Q: The target is a polymer-forming cytoskeletal protein from Alphaproteobacteria: MATSETGKKLVVGKDICLSGEITACDTLVVEGQVEASLQGSRVFEVAECGDFKGNVEIEIAEIRGRFEGELVANSRLIIRRSGIATGNIRYRELEIEQGGRISGSVEVLPETGEGSPKESTEGT

The starting nanobody, numbered sequentially, is: QVQLQESGGGLVQPGGSLRLSCAASGDISSISSIGWYRQSPGKQRELVATIFSDGKPFHVYSVKGRFTISRENAKNAWYLQMNSLKPEDTGVYYCHAFRYRRPSSWGQGTQVTVSS

Predicted complex (target, then binder):
Amino acid sequence: MATSETGKKLVVGKDICLSGEITACDTLVVEGQVEASLQGSRVFEVAECGDFKGNVEIEIAEIRGRFEGELVANSRLIIRRSGIATGNIRYRELEIEQGGRISGSVEVLPETGEGSPKESTEGT
Amino acid sequence: QVQLQESGGGLVQPGGSLRLSCAASGDISSISSIGWYRQSPGKQRELVATIFSDGKPFHVYSVKGRFTISRENAKNAWYLQMNSLKPEDTGVYYCHAFRYRRPSSWGQGTQVTVSS
């Protein structure tokens, strides 16, 4: 439910296990265990003891715990010393602390997402 | 294109406060979020806080409770209120405009020095 802030925030606390599809939440904070798809969010946080498995597309991610699955961070992916992100990881900018880990398929998103036809056949 | 100008940096004692300002001009409606970053000597630039176009803030773990990002609704201005400042907060603070599927923009930075 909404706090006194402008966006909706969901916190999955320690020892809570949640599975399913999460929509209409602006910020997800994982302190427990979640297996889900996250749609329509802008902020994704995995706390040190949190464990998330599934698909996430957001603007900013801060990973202090474990993530496994597909992650698209359209602005910034932040991986802290204890953070582990595994799977299909795509980001525009990366901030990673010593000890943080990323593995699997890793791709940097382009600054412009416009898929242009191949206009360069004329050599510009 | 979006142009950004920071102000409000300076020298302050530990425990003190500063308020940084970021003014934007140009294609403001294209801004998805405004972020504050800092760069300490010898370190990489790091995100401190972000505020989205609808006013929703995000603060990285290390500054929660001490720093507050905000926006002045009637102006193209954004602020970072920094309280309980520590020597470790010393650095150049940059305003950054993120634009979805477009190049982002950086300000030129404002120096914050925390020392006794």

A: All structures here, and all gains or losses of binding, are computed rather than measured.

Q: The nanobody's Phe98, in CDR3, rests against target Glu59, Asn74, Ser75 and Arg92. Is predicted binding lower or higher after Phe98→Trp?

A: Much lower. No reliable pose emerges, perhaps because the larger, rigid ring fits poorly among these polar residues. The starting design remains the running best.

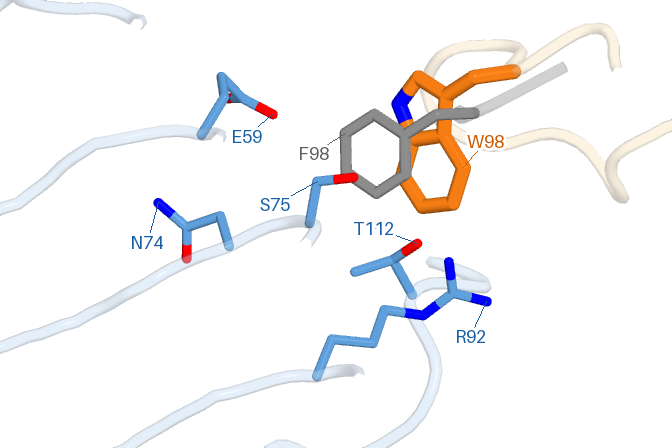
Phe98→Trp near target Glu59, Asn74, Ser75 and Arg92, with the old side chain gray, the new one orange and target residues blue. The close-ups each come from a single predicted structure, whose polar contacts are dashed; the text follows the consensus of the predictions, so the two can differ.

Q: Ser32 in CDR1 hydrogen-bonds to target Glu59, while Pro103 in CDR3 grazes target Arg92 and Glu111. Is predicted binding better after Ser32→Ile and Pro103→Asn, or not?

A: Not. It's far worse, with no dependable placement. Isoleucine cannot make serine's hydrogen bond, but either mutation could be responsible.

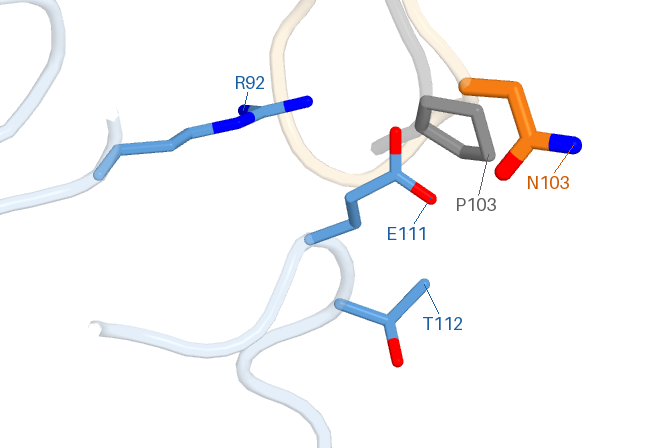
Pro103→Asn, overlaid on the earlier pose, near target Arg92, Glu111 and Thr112.

Q: Ser33 in CDR1 brushes target Glu59, and Arg102 in CDR3 has a backbone hydrogen bond with target Arg92. How would Ser33→Gly with Arg102→Lys change the interaction?

A: They are predicted to weaken it greatly, leaving the pose uncertain. Glycine might loosen CDR1, though the contacts offer no clear explanation.

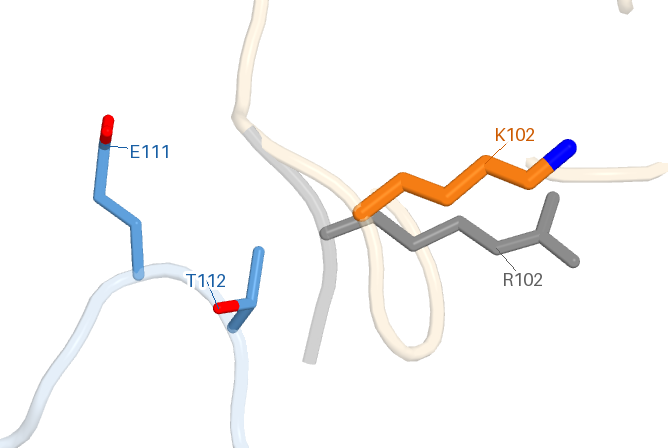
Arg102→Lys, overlaid on the earlier pose, near target Glu111 and Thr112.

Q: Phe98 still lies against target Glu59, Asn74, Ser75 and Arg92. Neighbouring Arg101 skims target Arg92 and Thr112 to Glu114. Should Phe98→Arg with Arg101→Asn be considered a gain-of-binding variant?

A: Yes, it gains predicted binding and becomes the running best. Arg98 hydrogen-bonds to target Ser75, despite the like charge of target Arg92 nearby, while Asn101 makes only glancing contact. The pose shifts, costing the hydrogen bonds from Tyr37 to target Arg76 and from Arg102 to target Arg92. A long polar side chain may suit position 98, but this variant cannot separate the mutations.

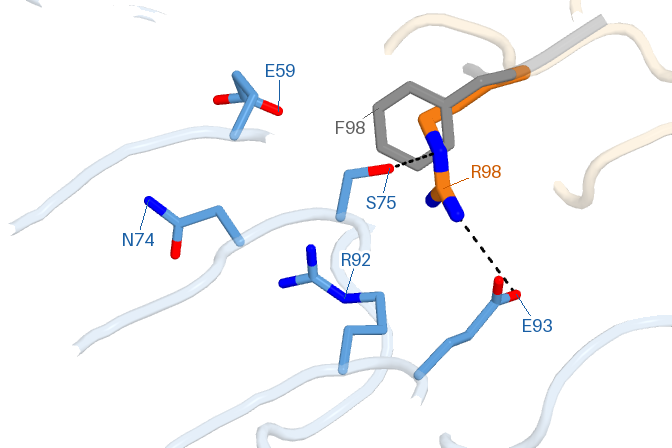
Phe98→Arg near target Glu59, Ser75, Arg92 and Glu93.

Q: Arg98 now bonds to target Ser75, and Ser105 in CDR3 has no lasting target contact. Is predicted binding lower or higher after Arg98→Gln and Ser105→Phe?

A: Far lower, without a trustworthy pose. Glutamine lacks arginine's reach and charge, but the new phenylalanine could equally disturb the loop.

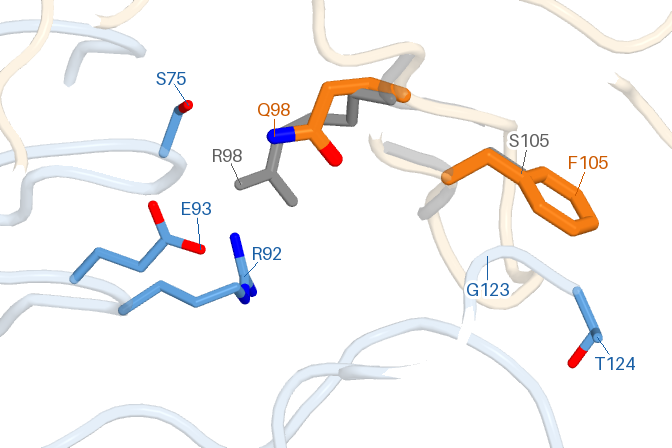
Arg98→Gln and Ser105→Phe, overlaid on the earlier pose, with target Ser75, Arg92, Glu93 and Thr124.

Q: His96, at the base of CDR3, makes no consistent target contact. Is binding expected to be better after His96→Phe, or not?

A: Not. It's much worse, and the nanobody finds no convincing position. Target contacts don't explain this; histidine may help shape the loop.

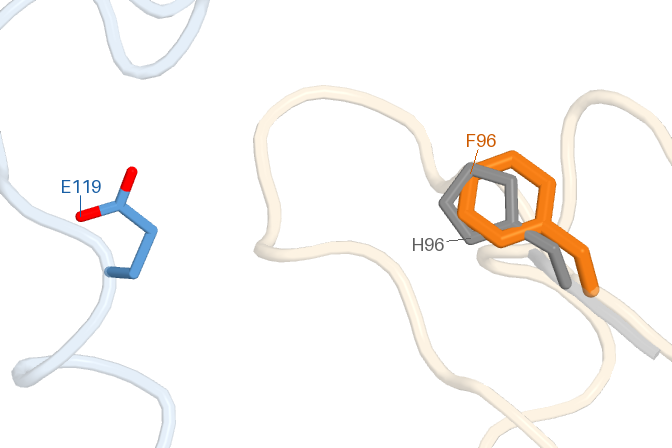
His96→Phe with target Glu119.

Q: Lys56 in CDR2 leans on target Gly7. How would Lys56→Tyr change the interaction?

A: It is predicted to strengthen it, giving a new running best. Tyr56 lies against target Gly7, Asp26 and Arg42 and hydrogen-bonds to target Thr27, although Phe52 loses touch with target Val43. The ring probably covers this patch better without placing a positive charge near Arg42.

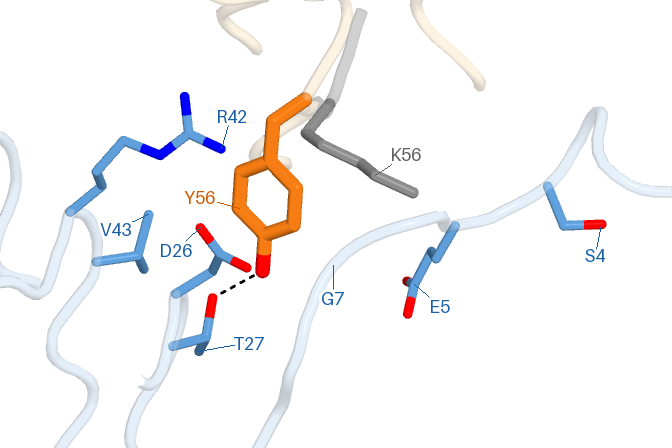
Lys56→Tyr near target Gly7, Asp26, Thr27 and Arg42.

Q: Ser104 in CDR3 has no regular partner on the target. Should Ser104→Asp be considered a gain-of-binding variant?

A: No, it loses heavily in the prediction and has no settled pose. Repulsion from target Glu93 or Glu111 is conceivable, but no contact establishes it.

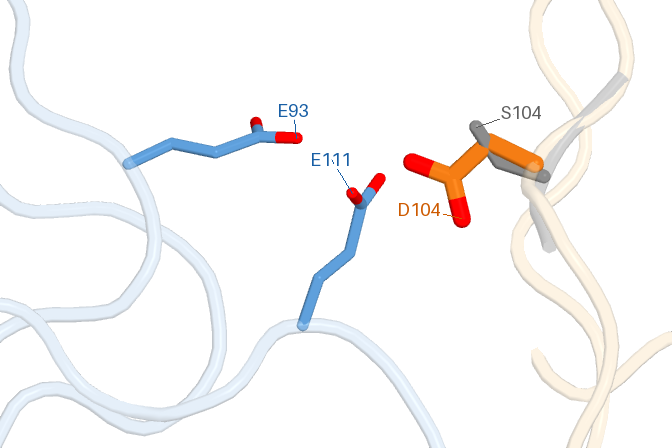
Ser104→Asp, overlaid on the earlier pose, with target Glu93 and Glu111.

Q: Asp54 in CDR2 forms a salt bridge with target Arg42, while Tyr56 contacts target Gly7, Asp26, Thr27 and Arg42. Is predicted binding lower or higher after Asp54→Glu and Tyr56→Ser?

A: Much lower. Glu54 keeps the bridge but approaches the like-charged target Asp26, which Ser56 only grazes. The pose moves, bringing Phe58 onto target Glu62 and Ile78. Repulsion, lost packing at 56 or both could explain the drop.

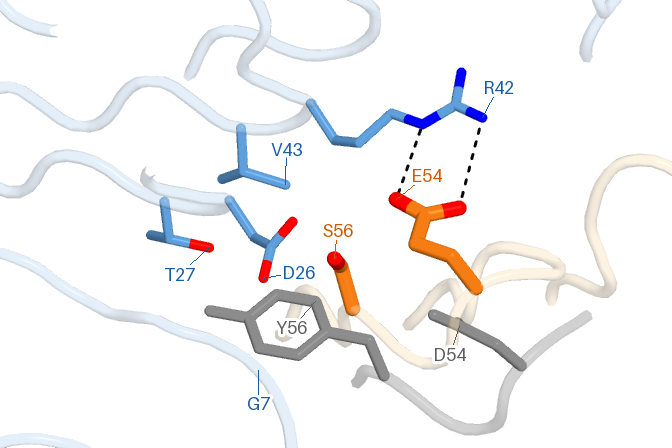
Asp54→Glu and Tyr56→Ser near target Asp26, Thr27 and Arg42.

Q: Asp54 still pairs with target Arg42 in the running best. Is predicted binding better after Asp54→Gln alone, or not?

A: Not. It's far worse, with no credible pose. Neutral glutamine cannot form the salt bridge, which suggests that this charge pair anchors CDR2.

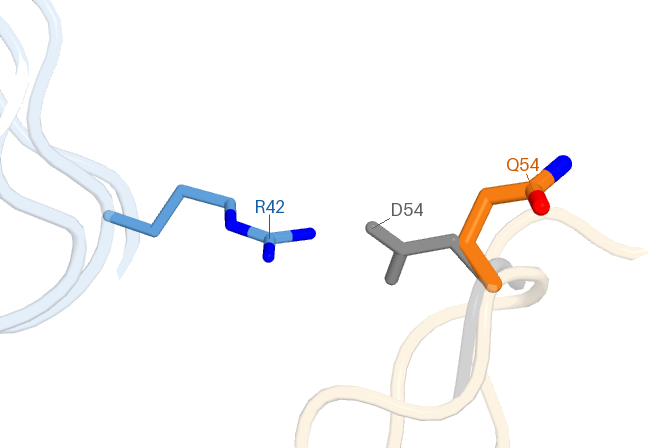
Asp54→Gln, overlaid on the earlier pose, beside target Arg42.

Q: Tyr56 touches target Gly7, Asp26, Thr27 and Arg42. Arg98 now rests on target Ser75, near Arg92, and forms a salt bridge with target Glu93. How would Tyr56→Lys with Arg98→Ile change the interaction?

A: They are expected to weaken it sharply, and no clear pose remains. Lysine undoes an earlier gain and isoleucine cannot pair with Glu93, so both may contribute.

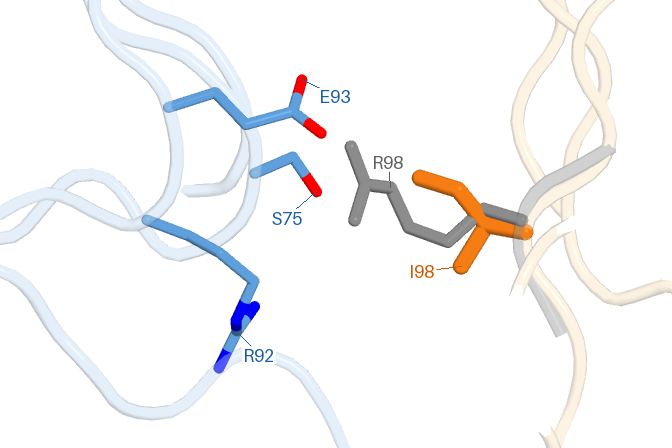
Arg98→Ile, overlaid on the earlier pose, near target Ser75, Arg92 and Glu93.

Q: Asn101 has no persistent target contact at this stage. Should Asn101→Arg be considered a gain-of-binding variant?

A: No, predicted binding is about the same, so Asn101 stays. Arginine merely brushes target Thr112 and Gly113. Since this reversal costs essentially nothing, Phe98→Arg probably supplied the earlier paired gain.

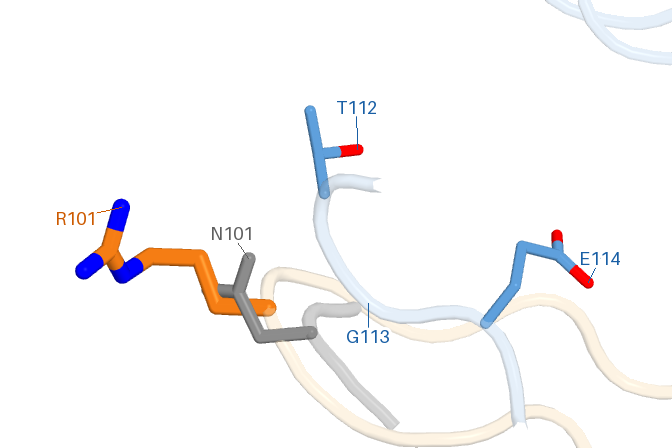
Asn101→Arg near target Thr112, Gly113 and Glu114.

Q: Pro103 lightly touches target Thr112. Is predicted binding lower or higher after Pro103→Thr?

A: Higher, and this becomes the running best. Thr103 sits against target Gly115. Next door, Arg102 gains a salt bridge with target Glu59 and a hydrogen bond to target Ser75, while nearing target Arg92. Replacing proline with threonine may let CDR3 settle differently.

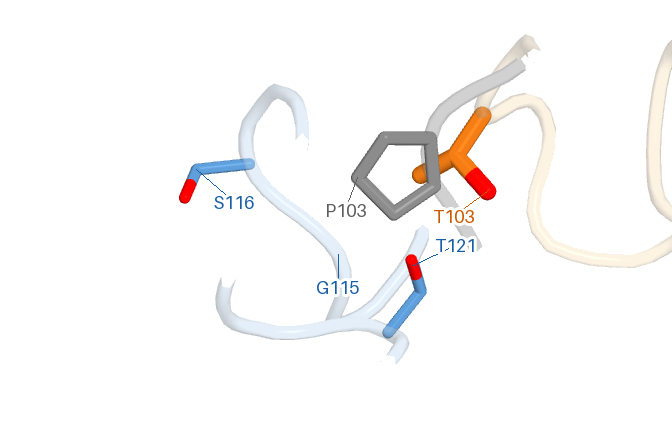
Pro103→Thr, with the old binder overlaid on the new pose, near target Gly115, Ser116 and Thr121.

Q: In CDR2, Phe52 lies against target Arg42 and Glu59, and Pro57 skims target Glu5. Is predicted binding better after Phe52→Trp and Pro57→Val, or not?

A: Not. It's worse. Trp52 meets target Arg42, Val43 and Ile60, while Val57 has no stable contact. The pose changes, and Arg102 loses its contacts with target Ser75 and Arg92. Either a bigger ring or an altered CDR2 backbone could be displacing CDR3.

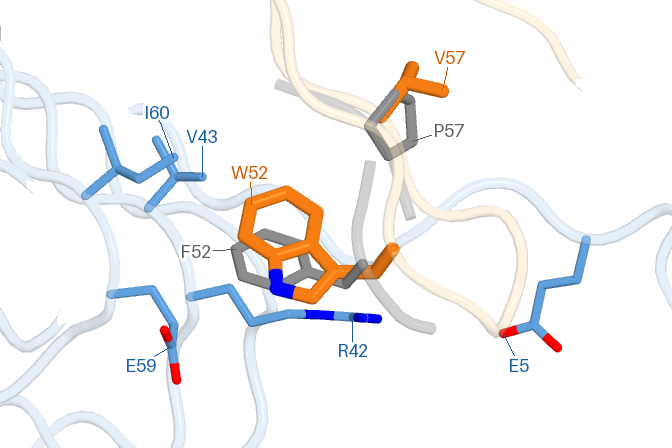
Phe52→Trp and Pro57→Val near target Glu5, Arg42, Val43, Glu59 and Ile60.

Q: Thr50 in CDR2 presses on target Ile60, and Tyr56 contacts target Gly7, Asp26, Thr27 and Arg42. How would Thr50→Val with Tyr56→Leu change the interaction?

A: They are predicted to strengthen it, making this the running best. In a shifted pose, Val50 stays on Ile60, and Leu56 keeps Asp26 and Arg42 but not the Thr27 hydrogen bond. Lys64 also moves away from the like-charged target Lys9. Valine trades a hydroxyl for a methyl, plausibly suiting nonpolar Ile60, but neither mutation can be credited alone.

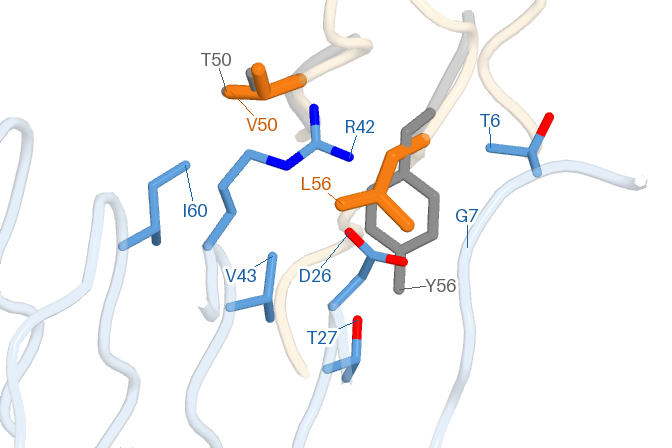
Thr50→Val and Tyr56→Leu near target Asp26, Thr27, Arg42 and Ile60.

Q: Leu56 rests on target Asp26 and Arg42, and Asn101 now has a backbone hydrogen bond with target Thr112. Should Leu56→Phe with Asn101→Gly be considered a gain-of-binding variant?

A: No, it is predicted to lose a great deal. Phe56 adds target Val43 and Arg98 regains its bridge to target Glu93, but Gly101 only grazes the target's tail. Val50 leaves target Ile60, and Phe58 leaves target Glu45 and Glu62. That lost packing may be the cost, whether caused by the ring or a looser CDR3.

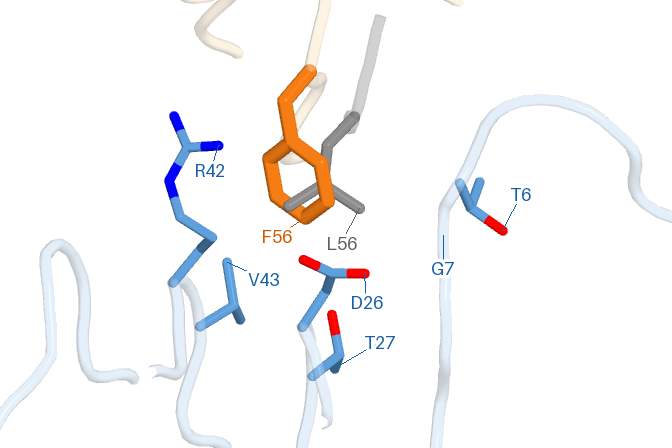
Leu56→Phe near target Asp26, Arg42 and Val43.

Q: Which design is best overall?

A: The one carrying Thr50→Val, Lys56→Leu, Phe98→Arg, Arg101→Asn and Pro103→Thr. It is predicted to bind far better than the start, with a confidently modelled interface.

Its sequence is: QVQLQESGGGLVQPGGSLRLSCAASGDISSISSIGWYRQSPGKQRELVAVIFSDGLPFHVYSVKGRFTISRENAKNAWYLQMNSLKPEDTGVYYCHARRYNRTSSWGQGTQVTVSS

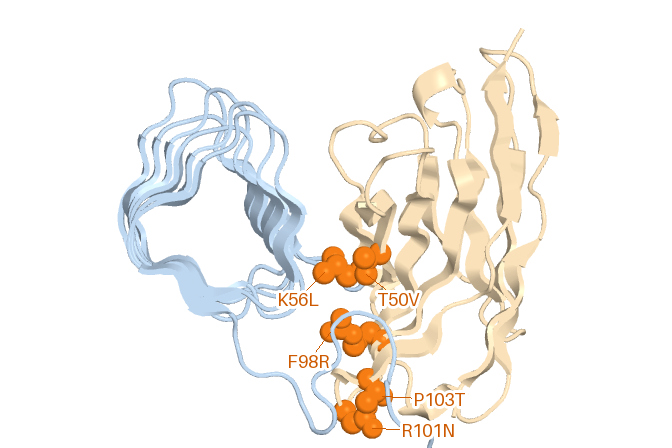
The final complex, with the target pale blue, the binder pale orange and side chains that differ from the start as orange spheres.

Q: What does this target want from a binder?

A: The predictions favor nonpolar side chains over the target's strands. The nanobody's Leu47, Val50, Phe52 and Phe58 gather around target Ile60, with Leu47 also reaching Ile78 and Phe58 reaching Val43. The framework, never mutated here, adds Tyr37 against target Arg76, a backbone hydrogen bond from Tyr61 to target Glu62, and a salt bridge from Lys64 to target Glu45.

Beside target Arg42, they favor a short acidic side chain at binder position 54 and an uncharged one large enough to pack at 56, such as leucine or tyrosine. In CDR3 they favor arginine at 98 and threonine at 103, although Arg98 has no steady contact in the final model. There, CDR3 holds on through Arg102 against target Arg92 and Asn101's backbone bond to target Thr112.

They argue against removing the charge at 54, or placing tryptophan at 98, phenylalanine at 96 or aspartate at 104. The last two show that even positions without steady target contacts can matter. Glycine at 33 or 101 and tryptophan at 52 also deserve caution, though each fared poorly only alongside another mutation.